# Editing a minibinder against ribosomal protein eS24

The target is small ribosomal subunit protein eS24 from Candidatus Bathyarchaeota archaeon.

Target sequence: MRWLALKINVISNKRNELLKRNEVIFSISHNGSPTPSRIEVRREIARILKVDAERVYIRKIESVTGAAASIGEAHIYDSQDQAEIIEPEHIIRRNTQQNKGG

Starting binder: HEKELRRKIKIVFRFFKFLIKKHGSKRLKRLFKEIKKKAKKAPASKRLMKFLNFAINAYKETLSSGKLPSLKEAIQLFETMLNILEEIERAQ

The two are predicted to dock like this:
């Protein structure tokens, strides 16, 4: 069963060559759907940008007051290895664990 | 080992000084002061060593390409090292 239409729009996509990542600002239009999980957003960003999901790290998603929309930030690293060096561990955990694990 | 850690820190600090000089940023200077204080007593860690190797490679690439990292990029690099050092400090 496919998820209902989750509309994510990429607002900006800036290159950080020093840290070997792209820094993306995006919006989510909820359209009556529940707030999506970080894992769902991660997969959709990866699909839109045509990159492996393991390279995508959702930093934050914040609701826009008075709208059925959210604004978020993601980092897309050139490799998972670079993400593990640079991205804070708590962000890595949020993006790689669907349920709390050990 | 400890000698290898200190040698790599010295190389990375040379890169940080270069970035501070090129940007003339008070924010980079303030971050570097904190980094120096915490690095002086930091033991080796796997993540710190990997970061130092990453930063040394970034230094080499900056010199070879002649392309100066932006102020925002430099701030994020300094903040990354500071975060790693703070993580080490909390684990002691």
């Amino acid at each position: 069963m496919r998820w209902l239409a989750l509309k994510i729009n990429v607002i900006s996509n800036k290159r950080n060559e020093l840290l070997k990542r792209n820094e993306v600002i995006f919006s989510i239009s909820h359209n009556g759907s529940p707030t999506p999980s970080r894992i769902e957003v991660r997969r959709e960003i990866a699909r839109i940008l045509k990159v492996d999901a393991e390279r995508v790290y959702i930093r934050k998603i914040e609701s826009v007051t008075g709208a059925a929309a959210s604004i978020g930030e993601a980092h897309i690293y050139d490799s998972q290895d670079q993400a593990e060096i640079i991205e804070p561990e708590h962000i890595i955990r949020r993006n790689t664990q669907q349920n709390k694990g050990g | 080992h400890e000698k290898e850690l200190r040698r790599k820190i010295k190389i990375v600090f040379r890169f940080f000084k270069f970035l501070i000089k090129k940007h003339g940023s008070k924010r980079l200077k303030r971050l570097f002061k904190e980094i120096k204080k915490k690095a002086k007593k930091a033991p080796a860690s796997k993540r710190l060593m990997k970061f130092l190797n990453f930063a040394i490679n970034a230094y080499k690439e900056t010199l070879s390409s002649g392309k100066l990292p932006s102020l925002k990029e430099a701030i994020q690099l300094f903040e990354t090292m500071l975060n790693i050092l703070e993580e080490i400090e909390r684990a002691q």

All structures and binding outcomes here come from computation, and none has been measured.

## The end of helix 3

The first mutant carries L63→K, in binder helix 3, and computed binding goes up. Neither leucine nor lysine makes a lasting contact with the target, so the interface doesn't explain the gain. This mutant becomes the template, meaning the best design so far, on which new edits are made and against which they are judged.

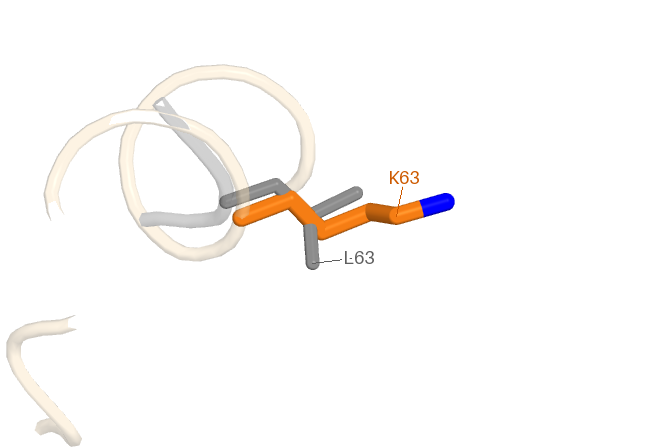
L63→K, with the old side chain in gray and the new one in orange; target residues are blue in close-ups, but none is near enough to appear here. Only one of the repeated predictions is pictured each time, with dashes for its possible hydrogen bonds; the discussion ignores those that don't recur across predictions.

With E61→G, the binder is predicted to bind more weakly. E61 forms a salt bridge from helix 3 to target K20, and glycine has no side chain to replace it. The lost charge pair is the likely cause, though glycine may also loosen the helix. E61 stays.

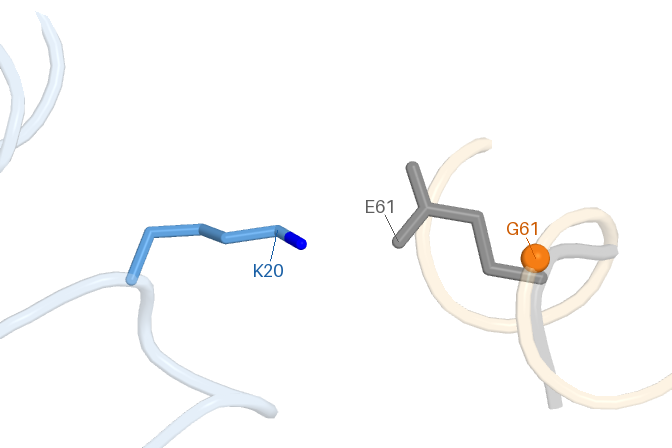
E61→G beside target K20.

## Helix 4 and the target's L18 loop

Q76→L, in helix 4, sends computed binding sharply down. The glutamine hydrogen bonds to target N16 and R21 while resting against L19. Leucine has no polar side-chain atoms and only grazes those residues and target E23, and binder K72 ends up near the like charge of target K14. This spot seems to need a hydrogen-bonding partner, even with a hydrophobic target residue next door.

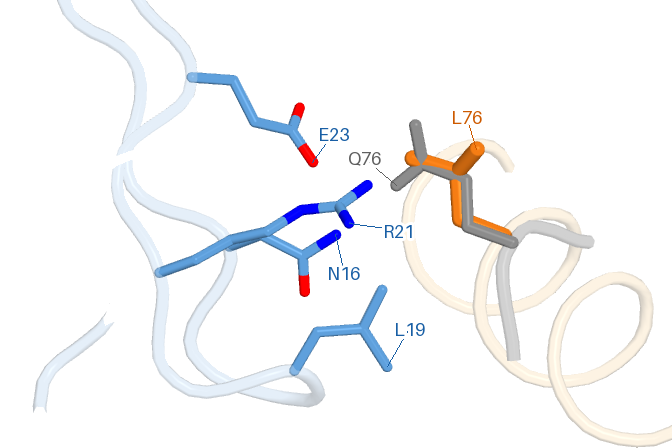
Q76→L among target N16, L19, R21 and E23.

One turn away, K72→Q leaves computed binding about level. The lysine's salt bridge to target E23 disappears, and glutamine finds no regular partner. That bridge apparently contributes little, as is common when water competes for both charges. The template keeps K72.

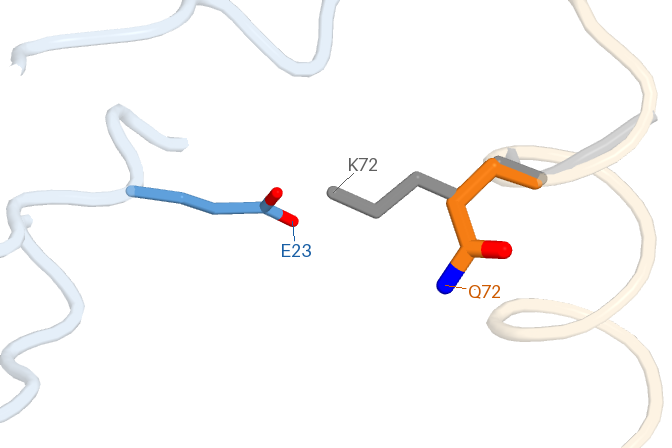
K72→Q beside target E23.

The L77→V mutant is expected to be a weaker binder. Valine still meets target L18 and L19 from helix 4, as leucine does, but binder F15 loses touch with target L18, and binder F54 with target K20. The shorter, branched side chain probably fills the space less well and shifts the packing around it.

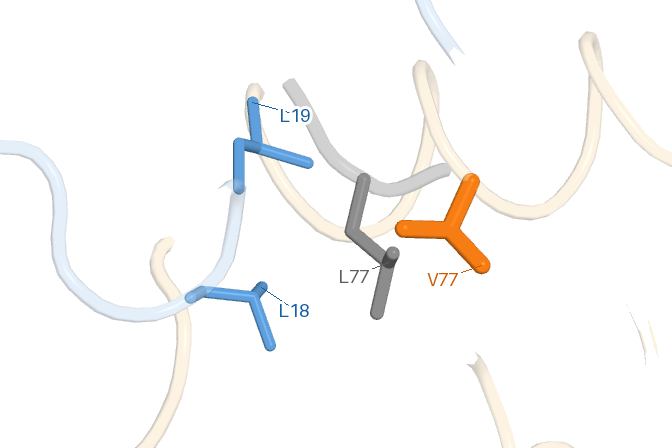
L77→V against target L18 and L19.

At the same position, L77→K is predicted to bind far more weakly. Where leucine covers target L18 and L19, the lysine mutant yields no reliable bound arrangement, so there are no new contacts to interpret. Burying a charge against these leucines would plausibly cost much more than shortening the side chain does. L77 stays.

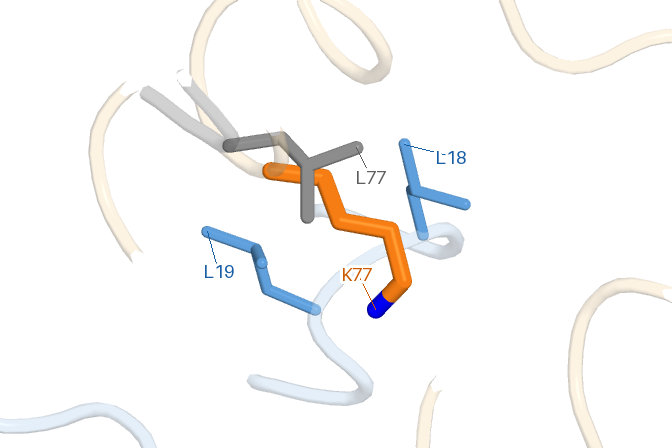
L77→K with target L18 and L19.

Reversing a charge with K72→E makes no appreciable difference to computed binding. The salt bridge to target E23 gives way to one with target K14. Since lysine, glutamine and glutamate all fare alike, position 72 looks tolerant, and the template is unchanged.

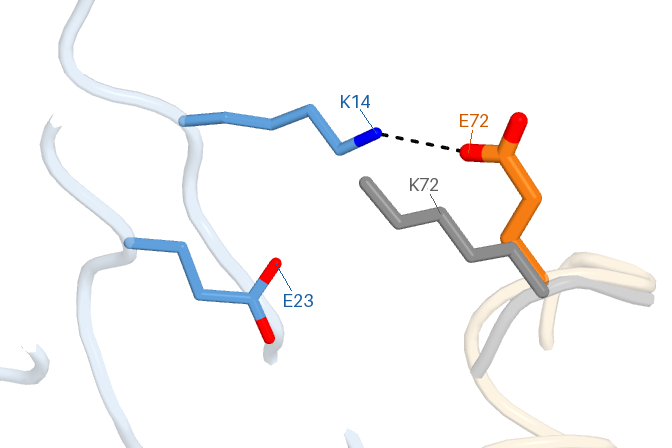
K72→E with target K14 and E23.

The opposite reversal next door, E73→K, brings computed binding down. Both side chains lie against target N16 and L18, but the hydrogen bond to the target backbone moves from E17 to R15. Binder K72 also loses its bridge to target E23, although K72→Q suggests that this matters little. The likelier cost is the lost bond to E17, or added positive charge near a basic stretch of the target.

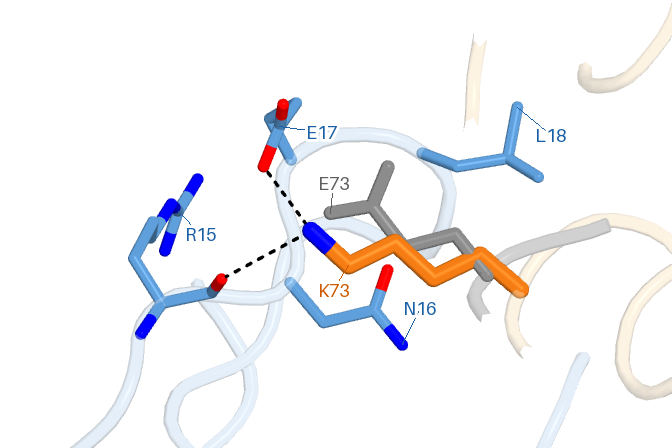
E73→K alongside target R15, N16, E17 and L18.

## Around target I85 and its acidic neighbors

The next mutant pairs R47→K with K50→R, both in helix 3, and is predicted to bind more tightly. R47 hydrogen bonds to the backbone of target E84, I85 and E87, whereas K47 keeps only the bond to E87. At position 50, arginine preserves the contact with target I85 and adds a salt bridge to target E84.

Elsewhere, binder Q76 trades its hydrogen bond to target R21 for one to E23, and binder N83 meets target P88. Binder F15 and F54 lose their contacts with target L18 and K20, respectively. Arginine's broad, charged tip plausibly suits this acidic stretch, but neither edit can be credited alone. Both enter the template.

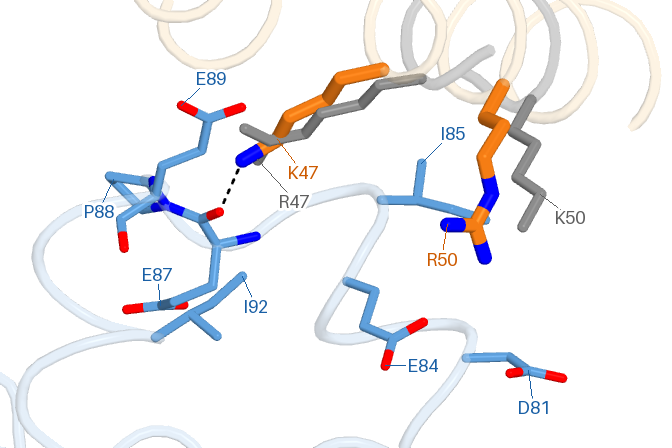
R47→K and K50→R facing target D81, E84, I85, E87 and their neighbors.

Combining K17→E, K47→R and T80→I lowers computed binding. Binder position 17, in helix 1, has no lasting target contact either way. The restored R47 adds a hydrogen bond to the backbone of target I85, and I80, in helix 4, reaches target L19 as well as the I86 that threonine touches.

However, binder F51 loses target I86, and binder E73 loses its bond to the backbone of target E17. Binder Q76 gives up its bond to target E23 while regaining contact with L19. The larger isoleucine may crowd its neighbors, but the edits can't be separated, and none is kept.

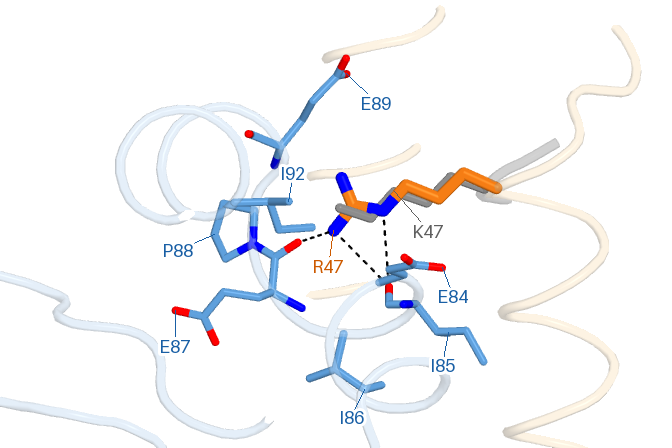
K47→R near target E84, I85, I86 and E87.

A mutant with K47→R, E61→M and E87→D is expected to be a much weaker binder. R47 again gains hydrogen bonds to the target backbone, here at E84 and I85, but methionine can't maintain the salt bridge to target K20. Shortening the binder's E87, in helix 4, removes its packing and backbone hydrogen bond with target E89 while leaving the negative charges close together. Binder E73 and N83 also lose hold of target N16 and P88, respectively.

The result agrees with E61→G in suggesting that the K20 bridge matters, though the blame may be shared. The template stays as it is.

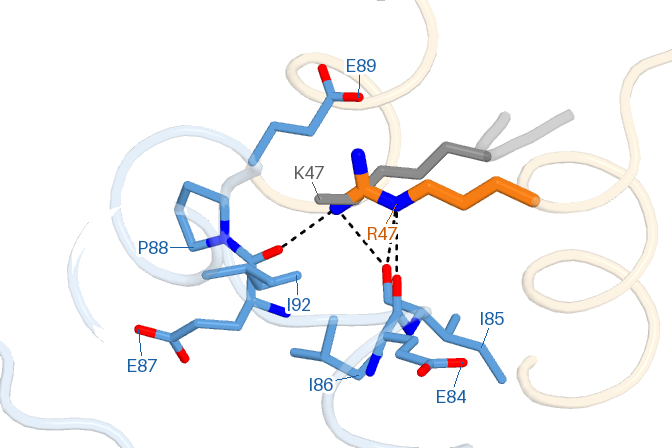
K47→R in this mutant, with target residues including E84, I85 and E87.

Together, L28→M, S64→A and T80→V raise computed binding. Positions 28, in helix 2, and 64, in helix 3, have no persistent target contact before or after. Valine touches target I86 as threonine does, with a methyl group in place of the hydroxyl. Meanwhile, binder R50 gains a salt bridge to target D81, and binder L77 loses contact with target L19.

A nonpolar residue of threonine's size may suit I86 better, and alanine may steady its helix, but the individual effects are unknown. All three edits join the template.

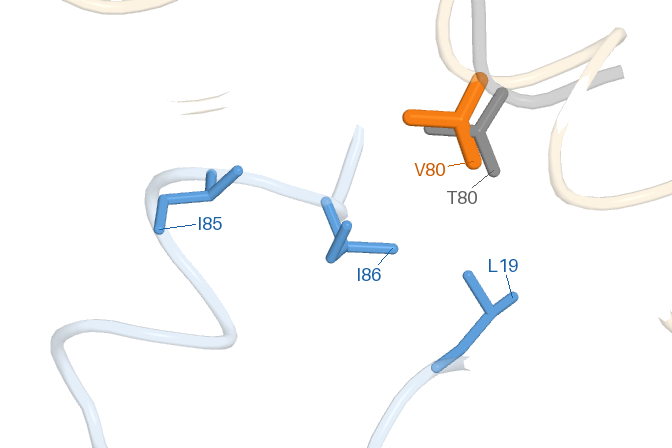
T80→V with target L19, I85 and I86.

## The aromatic residues of helix 3

With F54→Y and E87→H, the design is predicted to bind more weakly. F54 spans target L19, Q82 and I86. Tyrosine leaves L19, picks up I85, and hydrogen bonds to Q82 and the backbone of L18, while binder K47 gains a bond to the backbone of target E84. Histidine removes the like-charge pairing with target E89 but hardly reaches that residue, losing the backbone bond.

The new hydrogen bonds may not repay the cost of burying a hydroxyl, or the loss may lie at position 87. Neither edit is kept.

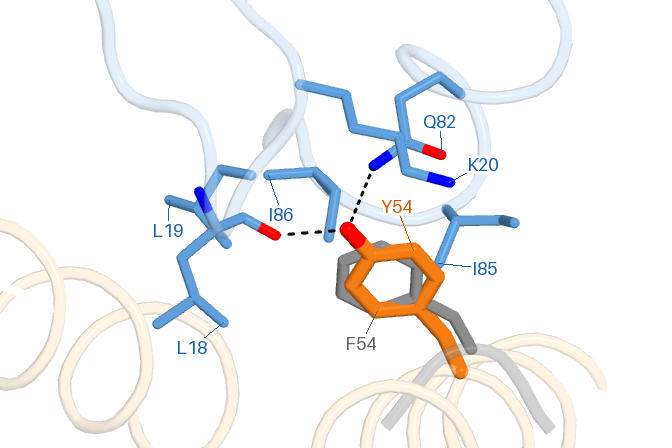
F54→Y among target L18, L19, K20, Q82, I85 and I86.

Computed binding drops steeply with F51→V. Valine still touches target I85, as phenylalanine does. Binder R50 loses its bridge to target D81, while binder F54 and L77 regain target K20 and L19, respectively. These shifts don't readily explain so large a drop. Perhaps the ring supplies bulk that fills the interface or supports the binder's fold.

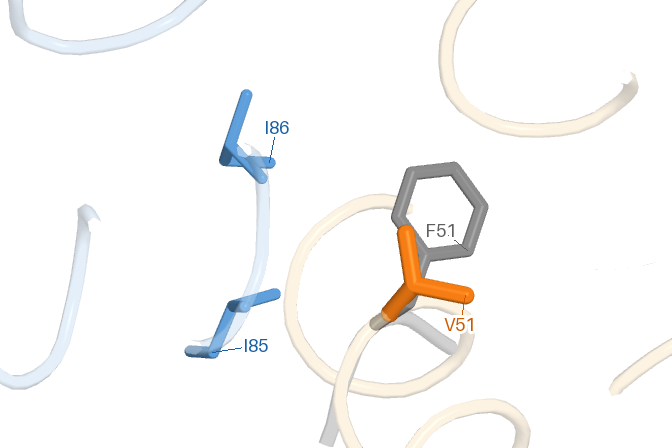
F51→V beside target I85 and I86.

F54→L gives what is expected to be a weaker binder. Leucine contacts target I85 and I86 but no longer reaches L19 or Q82, and binder F51 slips off target I85. Hydrophobicity alone seems insufficient here, probably because it takes the ring's reach to link target L19 with the helix carrying I86.

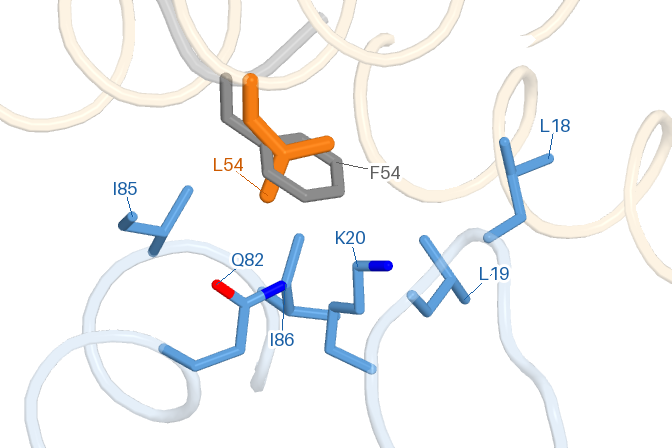
F54→L surrounded by target L18, L19, K20, Q82, I85 and I86.

The mutant carrying F54→D and A74→L is predicted to bind far more weakly. Aspartate gives up the ring's packing and only brushes target Q82, while position 74, in helix 4, skims target L18 with either side chain. The neighbors let go too: binder K47 loses the backbone of target E87, R50 loses target E84, and F51 loses target I85. A short, charged residue on a hydrophobic patch is the likelier culprit, although A74→L is not tested alone.

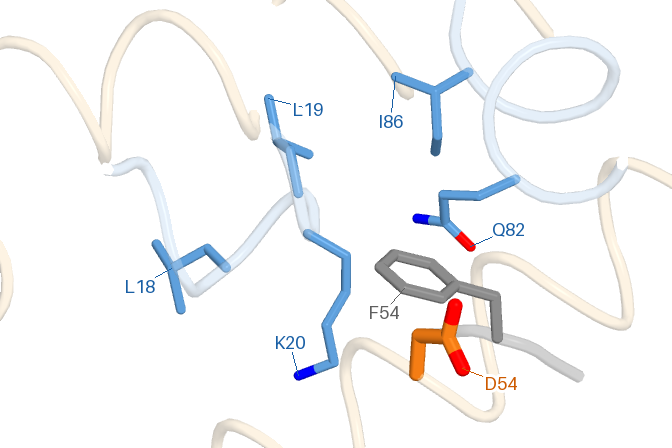
F54→D with target L18, L19, K20, Q82 and I86.

## The whole interface

The best design carries L28→M, R47→K, K50→R, L63→K, S64→A and T80→V, and is predicted to bind much more tightly than the starting binder.

Final binder: HEKELRRKIKIVFRFFKFLIKKHGSKRMKRLFKEIKKKAKKAPASKKLMRFLNFAINAYKETKASGKLPSLKEAIQLFEVMLNILEEIERAQ

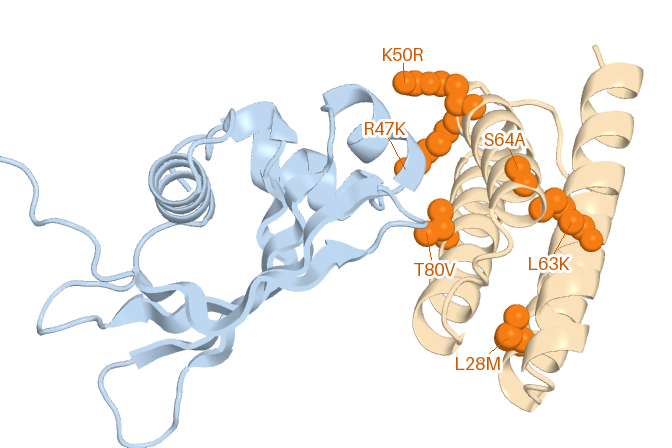
The final complex, with the target in pale blue, the binder in pale orange and the side chains that differ from the start as orange spheres.

The predictions favor a binder whose helices 3 and 4 cover target L18, L19, I85 and I86 with nonpolar side chains of suitable size. That means phenylalanine at binder positions 51 and 54 and leucine at 77. Valine at 80 fits as well, though it is only tested alongside other edits.

Around that center, they favor specific polar partners: binder Q76 hydrogen bonding to target N16, E73 lying against target N16 and L18, and E61 pairing with target K20. Evidence from combined edits also supports binder K47 at the backbone of target E87, R50 facing target D81 and E84, and keeping the binder's E87 beside target E89. Position 72 accepts either charge or a neutral amide.

What the predictions disfavor is shrinking binder positions 51, 54 or 77, putting a charge on the hydrophobic patch, replacing Q76 with a nonpolar residue, or giving up the glutamates at 61 and 73. Extra hydrogen bonds are no assurance of tighter computed binding when packing or a useful salt bridge is lost in the same mutant.